Target, an archaeal DUF4258 domain-containing protein (possibly a single domain of it): MQCEFQPSKHAKSQMVLRGISKREVLDCILKGAKRLQGKKVIGIFGKLEVVFWKRPCHYYIITTYWR

Starting binder, a nanobody (VHH): DVQLVESGGGLVQPGGSLRLSCAYSGSTSSIMWIDWYRQAPGKERELVAGIYSSVSSSADSTNYADSVKGRFTISRDSAKNTVYLQMNSLKPEDTAVYYCNANELRGVSIYEYWGQGTQVTVSS

Modelled complex:
Amino acid sequence: MQCEFQPSKHAKSQMVLRGISKREVLDCILKGAKRLQGKKVIGIFGKLEVVFWKRPCHYYIITTYWR
Amino acid sequence: DVQLVESGGGLVQPGGSLRLSCAYSGSTSSIMWIDWYRQAPGKERELVAGIYSSVSSSADSTNYADSVKGRFTISRDSAKNTVYLQMNSLKPEDTAVYYCNANELRGVSIYEYWGQGTQVTVSS
Repeated sequence: MQCEFQPSKHAKSQMVLRGISKREVLDCILKGAKRLQGKKVIGIFGKLEVVFWKRPCHYYIITTYWR
Repeated sequence: DVQLVESGGGLVQPGGSLRLSCAYSGSTSSIMWIDWYRQAPGKERELVAGIYSSVSSSADSTNYADSVKGRFTISRDSAKNTVYLQMNSLKPEDTAVYYCNANELRGVSIYEYWGQGTQVTVSS
């Protein structure tokens, strides 16, 4: 089942501003090291961090930035 | 496609232990996001534990629901394509169907897969 990828308005702006691609965010989510911070998941892959909420088949991207 | 098969469920007394297995196949990648969820009758599925690979580290990342921390341990044997959930100090409130859930990245799409579940019943 193909899942929903939903960046917030803020995350979309950060992706444009910092030159972060959808693929890089997805790599961070699926291949990166993960830790919990309250209800959020923080993924780290290379120098990229992505803060997101994960529900069954739904990935809501809160923000993303270079470390 | 990824396929998941859970096993190891059963009936156990309070304070007992069980080890669940999630055997996965069809993946060409050693890097997967694999979760255990559970669902009690009349309730929504809830996350129990997750294990996540990292290409920048040989160690997997793990995460646990507060209700199971210190009692449950998730682990992976990549050679056997299997994820385990070791459940210790079981309580009646752990009674549920336990589901394995995997997420796979293909191109720029995320695909999700579920097993059929295995029943865990904790009762005296």

The site comprised the target's N-terminus (M1 to C3), a helix bearing R23, L26, L30 and K31, and neighbouring strands and loops bearing K34, L36, K54, P56 and Y59. The binder's CDR3 lay along the N-terminus and helix, CDR1 faced target L30 and K54, and CDR2 met the target stretch from K31 to K34. Residues are numbered sequentially along each chain, not by an antibody scheme.

All structures and outcomes came from comparing computed models, and none was measured. Each variant was made from the running best, initially the starting binder, and compared with it.

## Variant 1: D35Y/N103L

For D35Y/N103L, the predicted consequence was weaker binding. Binder D35 had formed a salt bridge with target K54, and binder N103 a hydrogen bond with target Y59. Tyrosine lacks the charge and leucine the polar group, but the variant could not be placed reliably, and the effects of the two edits could not be separated.

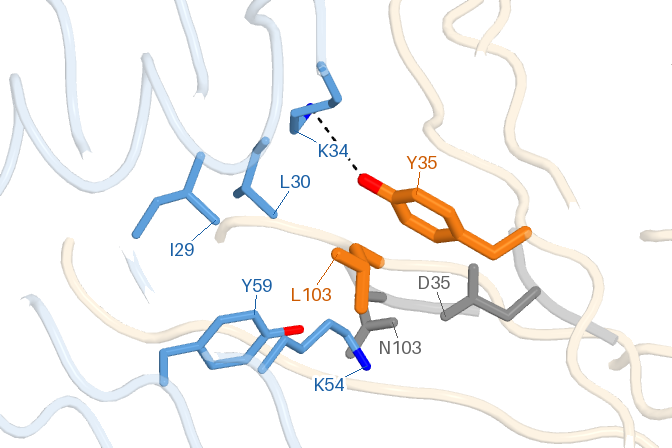
D35Y/N103L near target K54 and Y59, with old side chains in gray, new ones in orange and target residues in blue. Throughout, dashed lines are the polar contacts of just the one model drawn; some don't hold up in repeat predictions, and the text doesn't count them.

## Variant 2: W33L

With W33L in the binder, the complex was predicted to be more stable. Tryptophan had touched target I29, L30, K34, F52 and K54, whereas leucine lay against L30, K54 and Y59. The backbone of binder S53 also gained a hydrogen bond to target K34, suggesting that a smaller hydrophobic residue let CDR2 settle closer. W33L was carried forward.

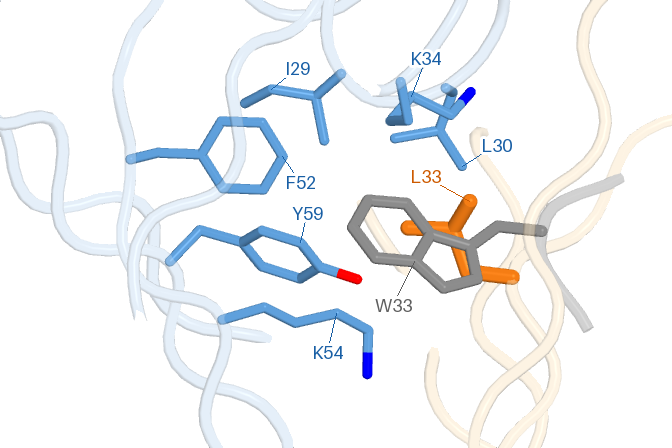
W33L among target I29, L30, K34, F52, K54 and Y59.

## Variant 3: L33R

With L33R, modelled binding went down. Arginine gave up leucine's contacts and hydrogen-bonded to the backbone of target G32, with its positive charge close to that of target K34. The binder shifted, and its D35 lost the salt bridge to target K54. Repulsion on this lysine-rich surface was a likely cause.

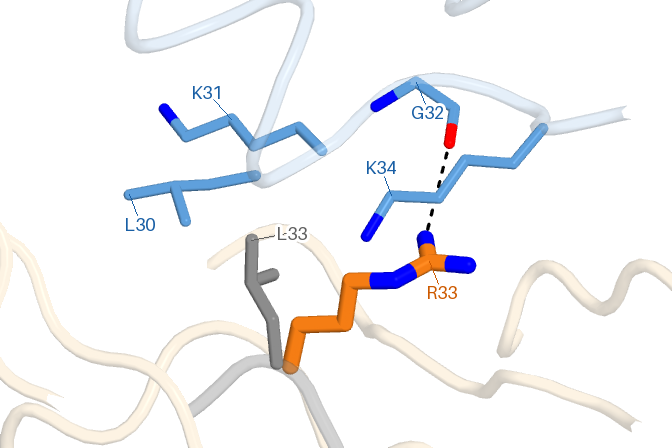
L33R near target G32 and K34, with the old binder laid onto the new pose.

## Variant 4: Y52D

Predicted binding under Y52D was severely impaired. The tyrosine had rested against target K34. Although aspartate might seem a natural partner for lysine, it offers little surface for the lysine's hydrocarbon stem. No dependable pose emerged, so the cause remained uncertain.

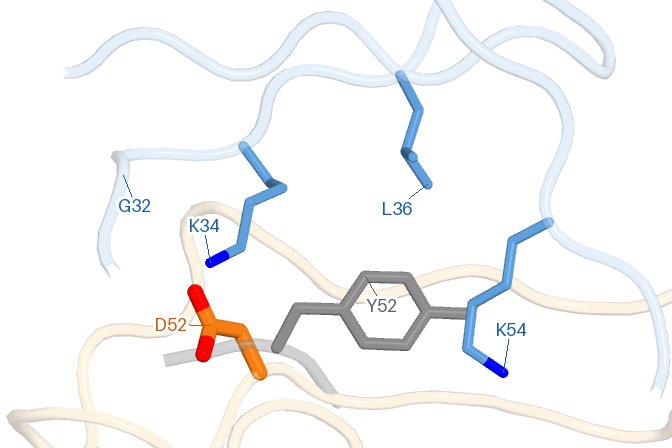
Y52D near target K34 and L36, with the variant laid onto the earlier pose.

## Variant 5: I110L

Under I110L, computed affinity went down. Leucine kept the backbone hydrogen bond with target C3 and the contacts with L26, L30 and Y59, but no longer packed against C3. Binder L105 also lost contact with target L30. This hydrophobic patch appeared sensitive to where the side chain branched.

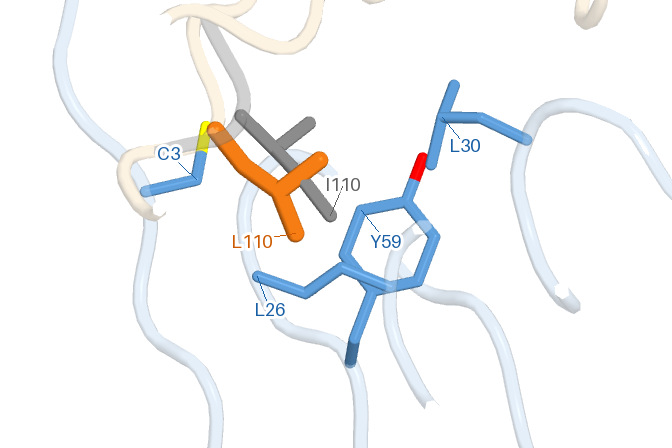
I110L among target C3, L26, L30 and Y59.

## Variant 6: S54T

The predicted consequence of S54T was much weaker binding. Serine had sat against target G32, while threonine found no consistent partner. Binder L33 lost target K54 and Y59, although contacts formed elsewhere. The added methyl group may have been too bulky for this close approach to the target backbone.

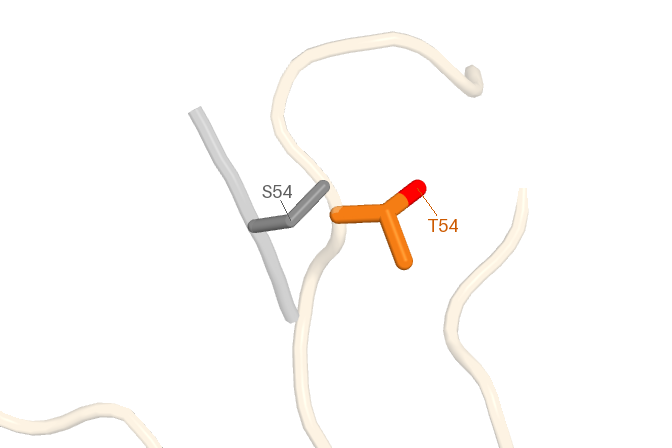
S54T, with the old binder laid onto the new pose and no target residue near enough to draw.

## Variant 7: S54P

Once the binder acquired S54P, the modelled complex was far less stable. Proline lost the contact with target G32 and only grazed K31, and binder S53 lost its backbone hydrogen bond to target K34. Proline restricts the backbone and lacks an amide hydrogen, so it may have distorted the loop.

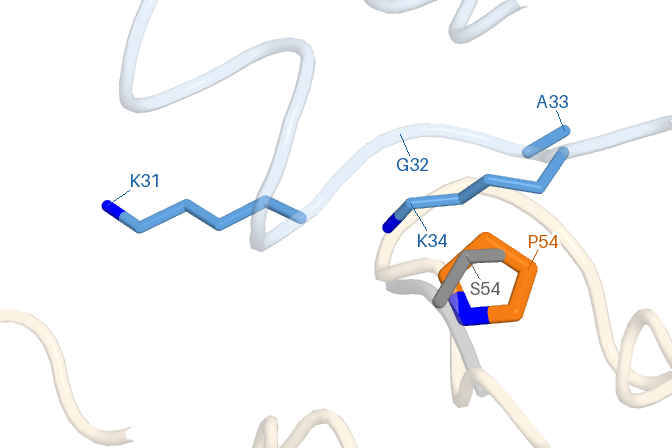
S54P beside target K31, G32, A33 and K34.

## Variant 8: S56Y

With S56Y, predicted binding went up. Serine had hydrogen-bonded to the backbone of target A33. Tyrosine instead covered target G32, A33 and F45 and reached the backbone of G46 with a hydrogen bond. The gain plausibly came from burying more surface while retaining a polar contact. S56Y joined W33L in the running best.

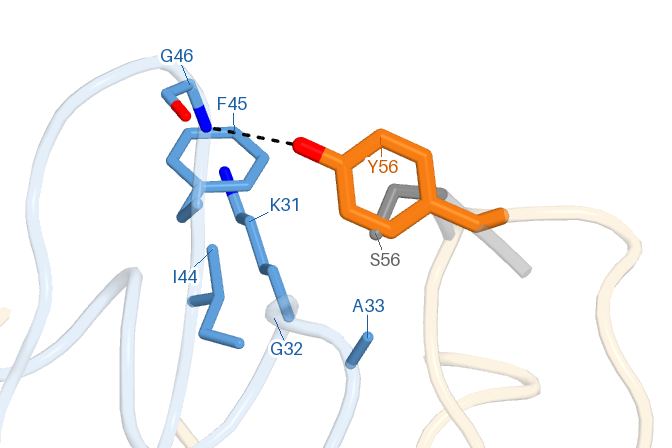
S56Y with target G32, A33, F45 and G46.

## Variant 9: V108E/I110Q

Binding under V108E/I110Q was predicted to be greatly impaired. Binder V108 had skimmed target K22, R23 and L26, and binder I110 had lain among target C3, L26, L30 and Y59. The variant's placement was too uncertain to assign contacts. A polar glutamine may have suited that hydrophobic patch poorly, but neither edit was tested alone.

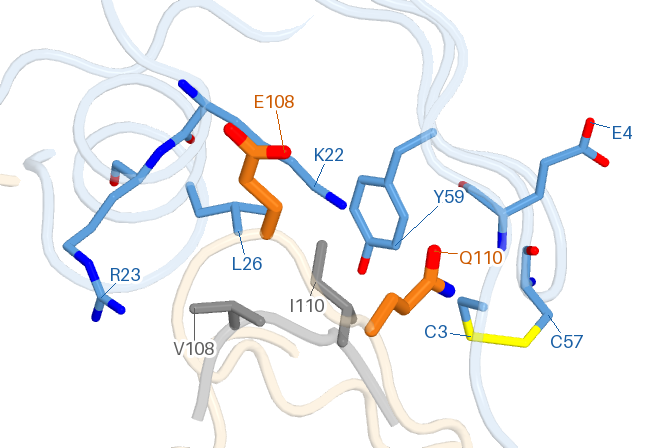
V108E/I110Q near target C3, K22, R23, L26 and Y59, with the variant laid onto the earlier pose.

## Variant 10: Y52T

Under Y52T, expected affinity fell. Tyrosine had packed against target K34 and L36, whereas threonine made only glancing contacts with L30, K31, G32 and K34. Binder L33 moved from target K54 and Y59 to K34, and binder S53 lost its backbone hydrogen bond. New framework contacts with target A33 and L36 apparently did not compensate.

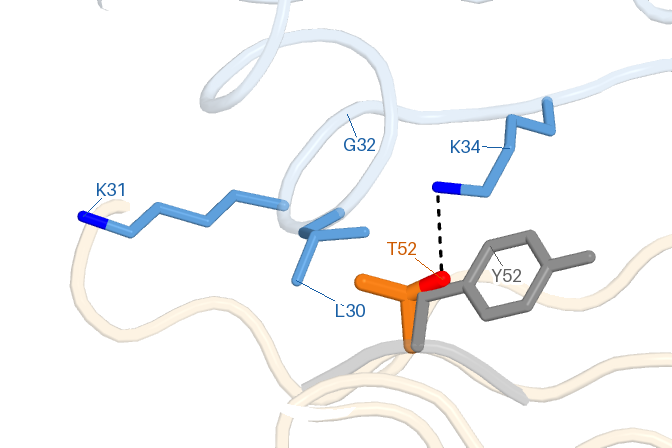
Y52T near target L30, K31, G32 and K34, with the old binder laid onto the new pose.

## Variant 11: G107H

For G107H, the computed result was much weaker binding. Both residues merely brushed target R23, and binder Y56 lost its contact with target A33. These contacts did not explain so large an effect. The loop may have needed a backbone shape that glycine adopts most easily.

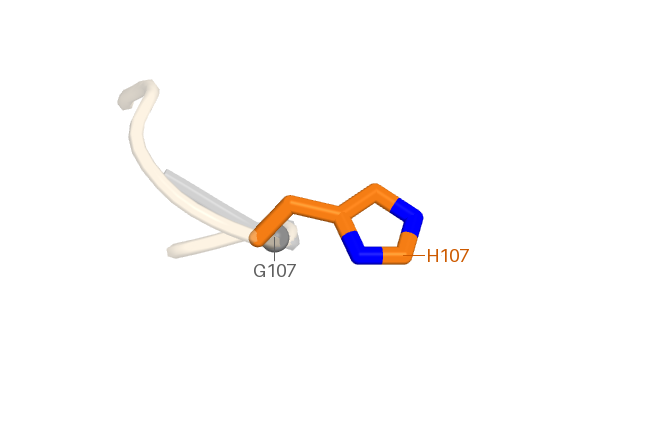
G107H, with no target residue near enough to draw.

## Variant 12: L33W

With the reversion L33W, the complex was predicted to be less stable. Tryptophan contacted target K34, V41, F52 and K54 but lacked leucine's contacts with L30 and Y59, and binder Y56 lost target A33. As in variant 2, fit seemed to matter more than hydrophobic bulk.

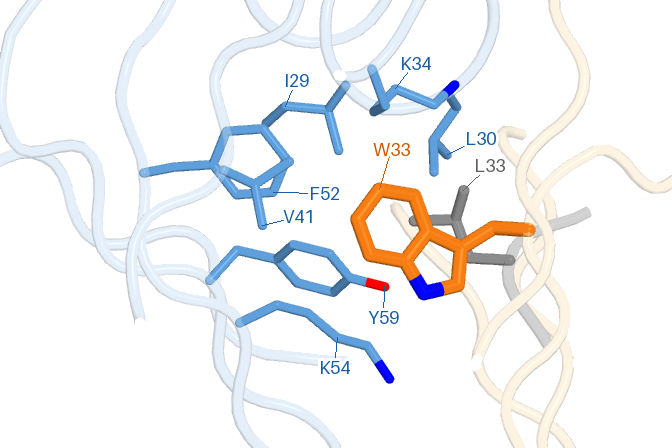
L33W among target L30, K34, V41, F52, K54 and Y59.

## Variant 13: N103S

With N103S, modelled binding rose. Serine kept the hydrogen bond to target Y59 without asparagine's packing against it. Binder E112 gained a salt bridge with target K54, a hydrogen bond to Y59 and contact with C3, suggesting that the shorter side chain made room for it. N103S was carried forward with W33L/S56Y.

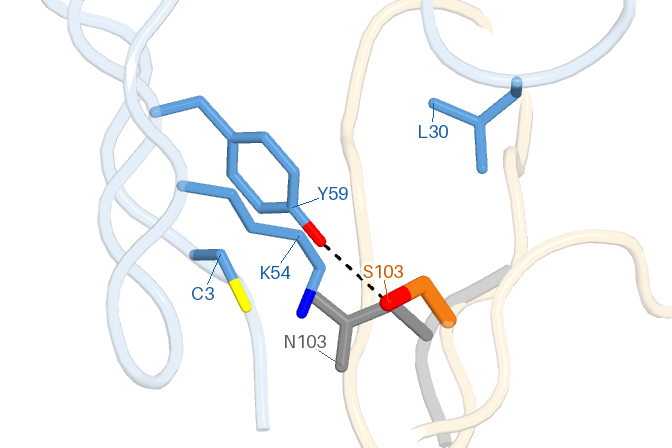
N103S near target C3, L30, K54 and Y59.

## Variant 14: S54T

Predicted binding under S54T, now made on the updated running best, was severely impaired. Serine had lain against target G32 and A33, but threonine scarcely reached K31. Binder S53 lost its hydrogen bond to target K34, and binder Y52 lost target L36. The repeated result supported a tight steric limit at this position.

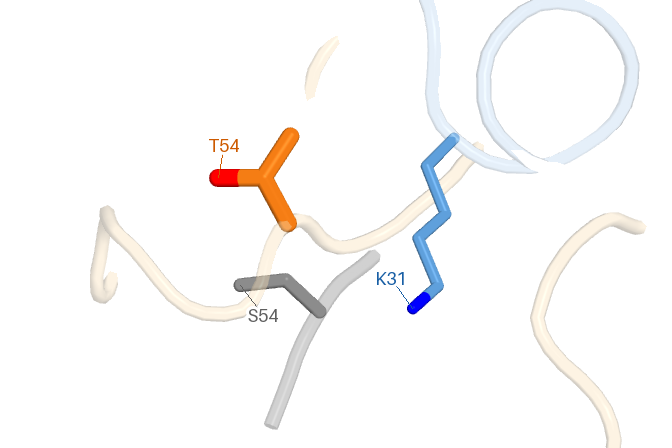
S54T near target K31, with the old binder laid onto the new pose.

## Variant 15: L105I

Under L105I, computed affinity declined. Isoleucine contacted target L26 and L30 as leucine had, but binder M32 and I110 both lost target L30, and binder S54 lost target A33. Branching nearer the backbone may have disturbed the residues that shared the helix surface.

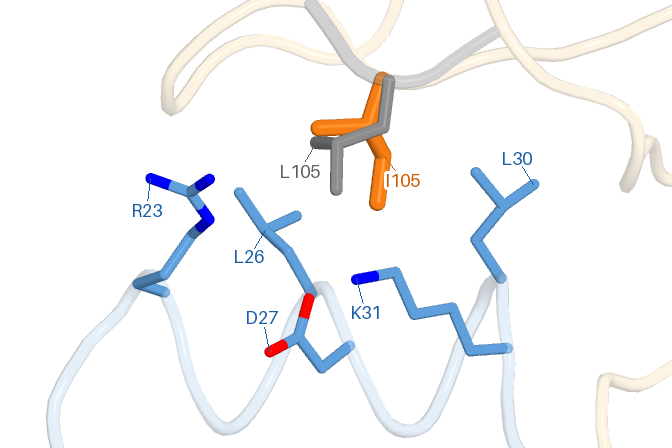
L105I beside target R23, L26 and L30.

## Variant 16: M32Y

For M32Y, predicted binding held about steady. Tyrosine kept methionine's contact with target L30 and added K31. Binder N101 gained a hydrogen bond to target K54, while binder S54 lost target A33. The changes appeared to balance, and the running best kept methionine.

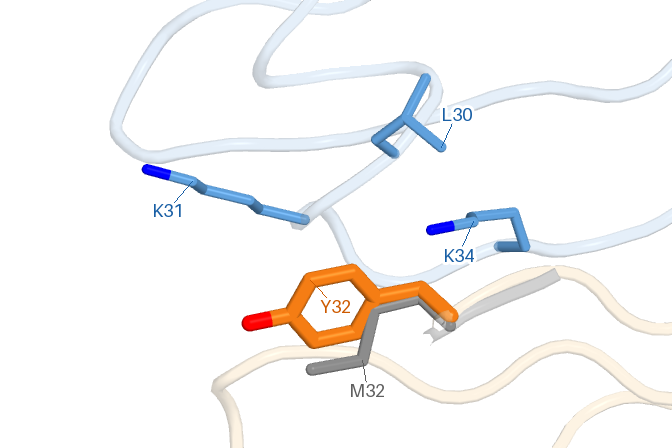
M32Y near target L30, K31 and K34.

## Variant 17: Y111G

Once the binder acquired Y111G, the modelled complex was far less stable. Tyrosine had packed against target M1 and Q2, while glycine only skimmed M1 and C3. Binder E112 lost its backbone hydrogen bond with target M1 and its packing against Y59. Removing the ring and adding flexibility probably loosened the pairing with the target's N-terminus.

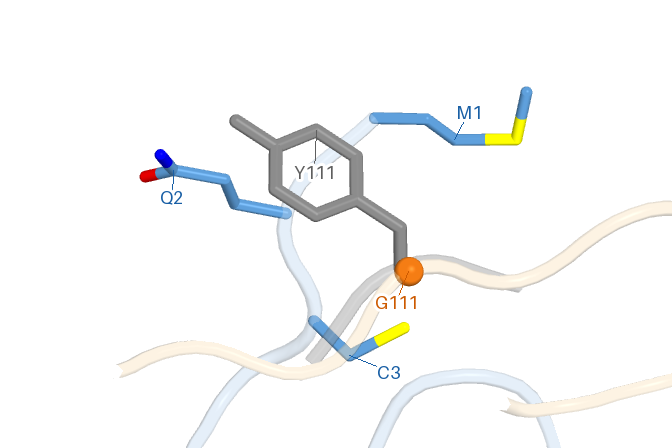
Y111G beside target M1, Q2 and C3.

## Variant 18: Y52T/V108L

With Y52T/V108L, predicted binding went up. Binder L108 kept valine's backbone hydrogen bond and packing with target K22 and extended onto R23 and L26. Binder T52 again traded tyrosine's packing against target K34 and L36 for faint contacts, and binder R45 gained target P56. Because Y52T alone had been unfavorable, leucine's longer reach was the likelier source of the gain, although the background had changed and V108L was never tested alone. Both edits were carried forward.

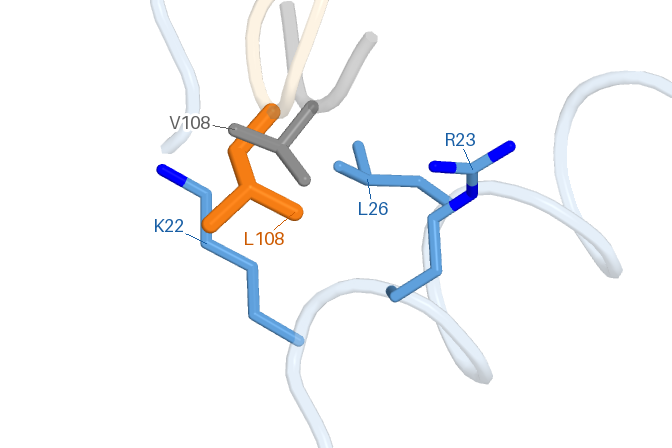
V108L beside target K22, R23 and L26.

## Variant 19: M32L/T52W

Binding under M32L/T52W was predicted to be impaired. Tryptophan replaced threonine's faint contacts with packing against target K34, L36 and V41, and CDR2 gained backbone hydrogen bonds. However, binder L32 lost methionine's hold on target L30 and K31, while binder L105 and L108 lost target R23 and K22, respectively. Losses along the helix may have outweighed the gains, but neither edit could be singled out.

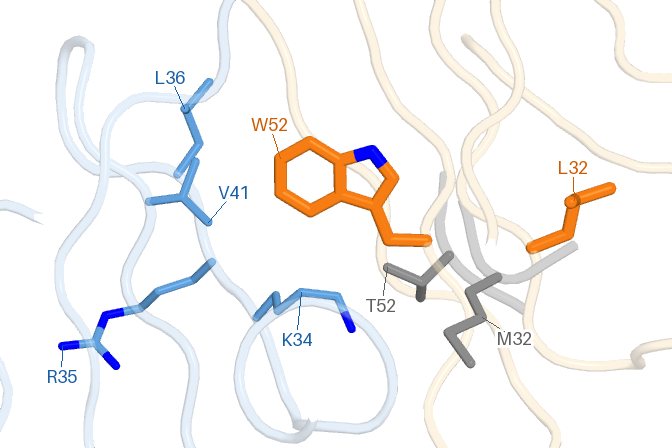
M32L/T52W with target K34, L36 and V41, the old binder laid onto the new pose.

## Overall best design

Variant 18, carrying W33L/Y52T/S56Y/N103S/V108L, was the overall best. Its interface was modelled with confidence, and it was predicted to bind far better than the starting binder.

Final sequence: DVQLVESGGGLVQPGGSLRLSCAYSGSTSSIMLIDWYRQAPGKERELVAGITSSVYSSADSTNYADSVKGRFTISRDSAKNTVYLQMNSLKPEDTAVYYCNASELRGLSIYEYWGQGTQVTVSS

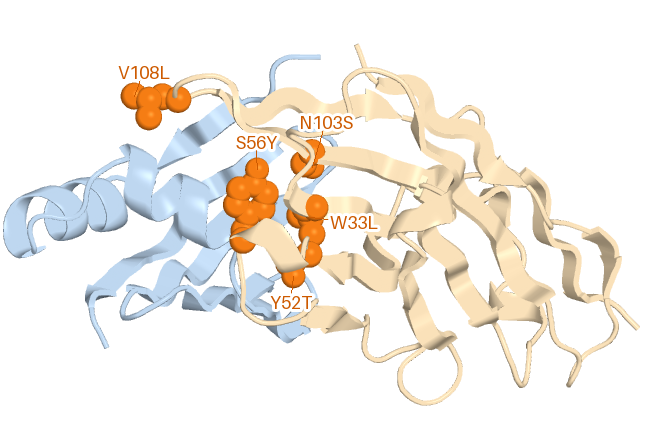
The final complex, with the target in pale blue, the binder in pale orange and side chains that differ from the start as orange spheres.

## What the predictions favored

CDR3 carried much of the interface. The predictions favored aliphatic side chains at binder L105, L108 and I110, which together covered the target helix from K22 to L30. Shape mattered, since exchanging leucine and isoleucine at 105 or 110 was unfavorable. Binder I110 and E112 paired through their backbones with target C3 and M1, with aromatic Y111 between them. Glycine was preferred to histidine at binder position 107, and serine to asparagine at 103.

In CDR1, the models favored a medium-sized hydrophobic residue at 33, while acidic D35 retained its salt bridge with target K54. Binder position 32 accepted methionine or tyrosine. In CDR2, they favored a small serine at 54 and tyrosine at 56, whereas threonine at 52 came out ahead only alongside V108L.

The predictions argued against arginine or tryptophan at binder position 33, aspartate at 52, threonine or proline at 54, and glycine at 111. On the evidence of paired edits only, they also disfavored making 108 and 110 polar, or replacing the charged and polar residues at 35 and 103 with more hydrophobic ones.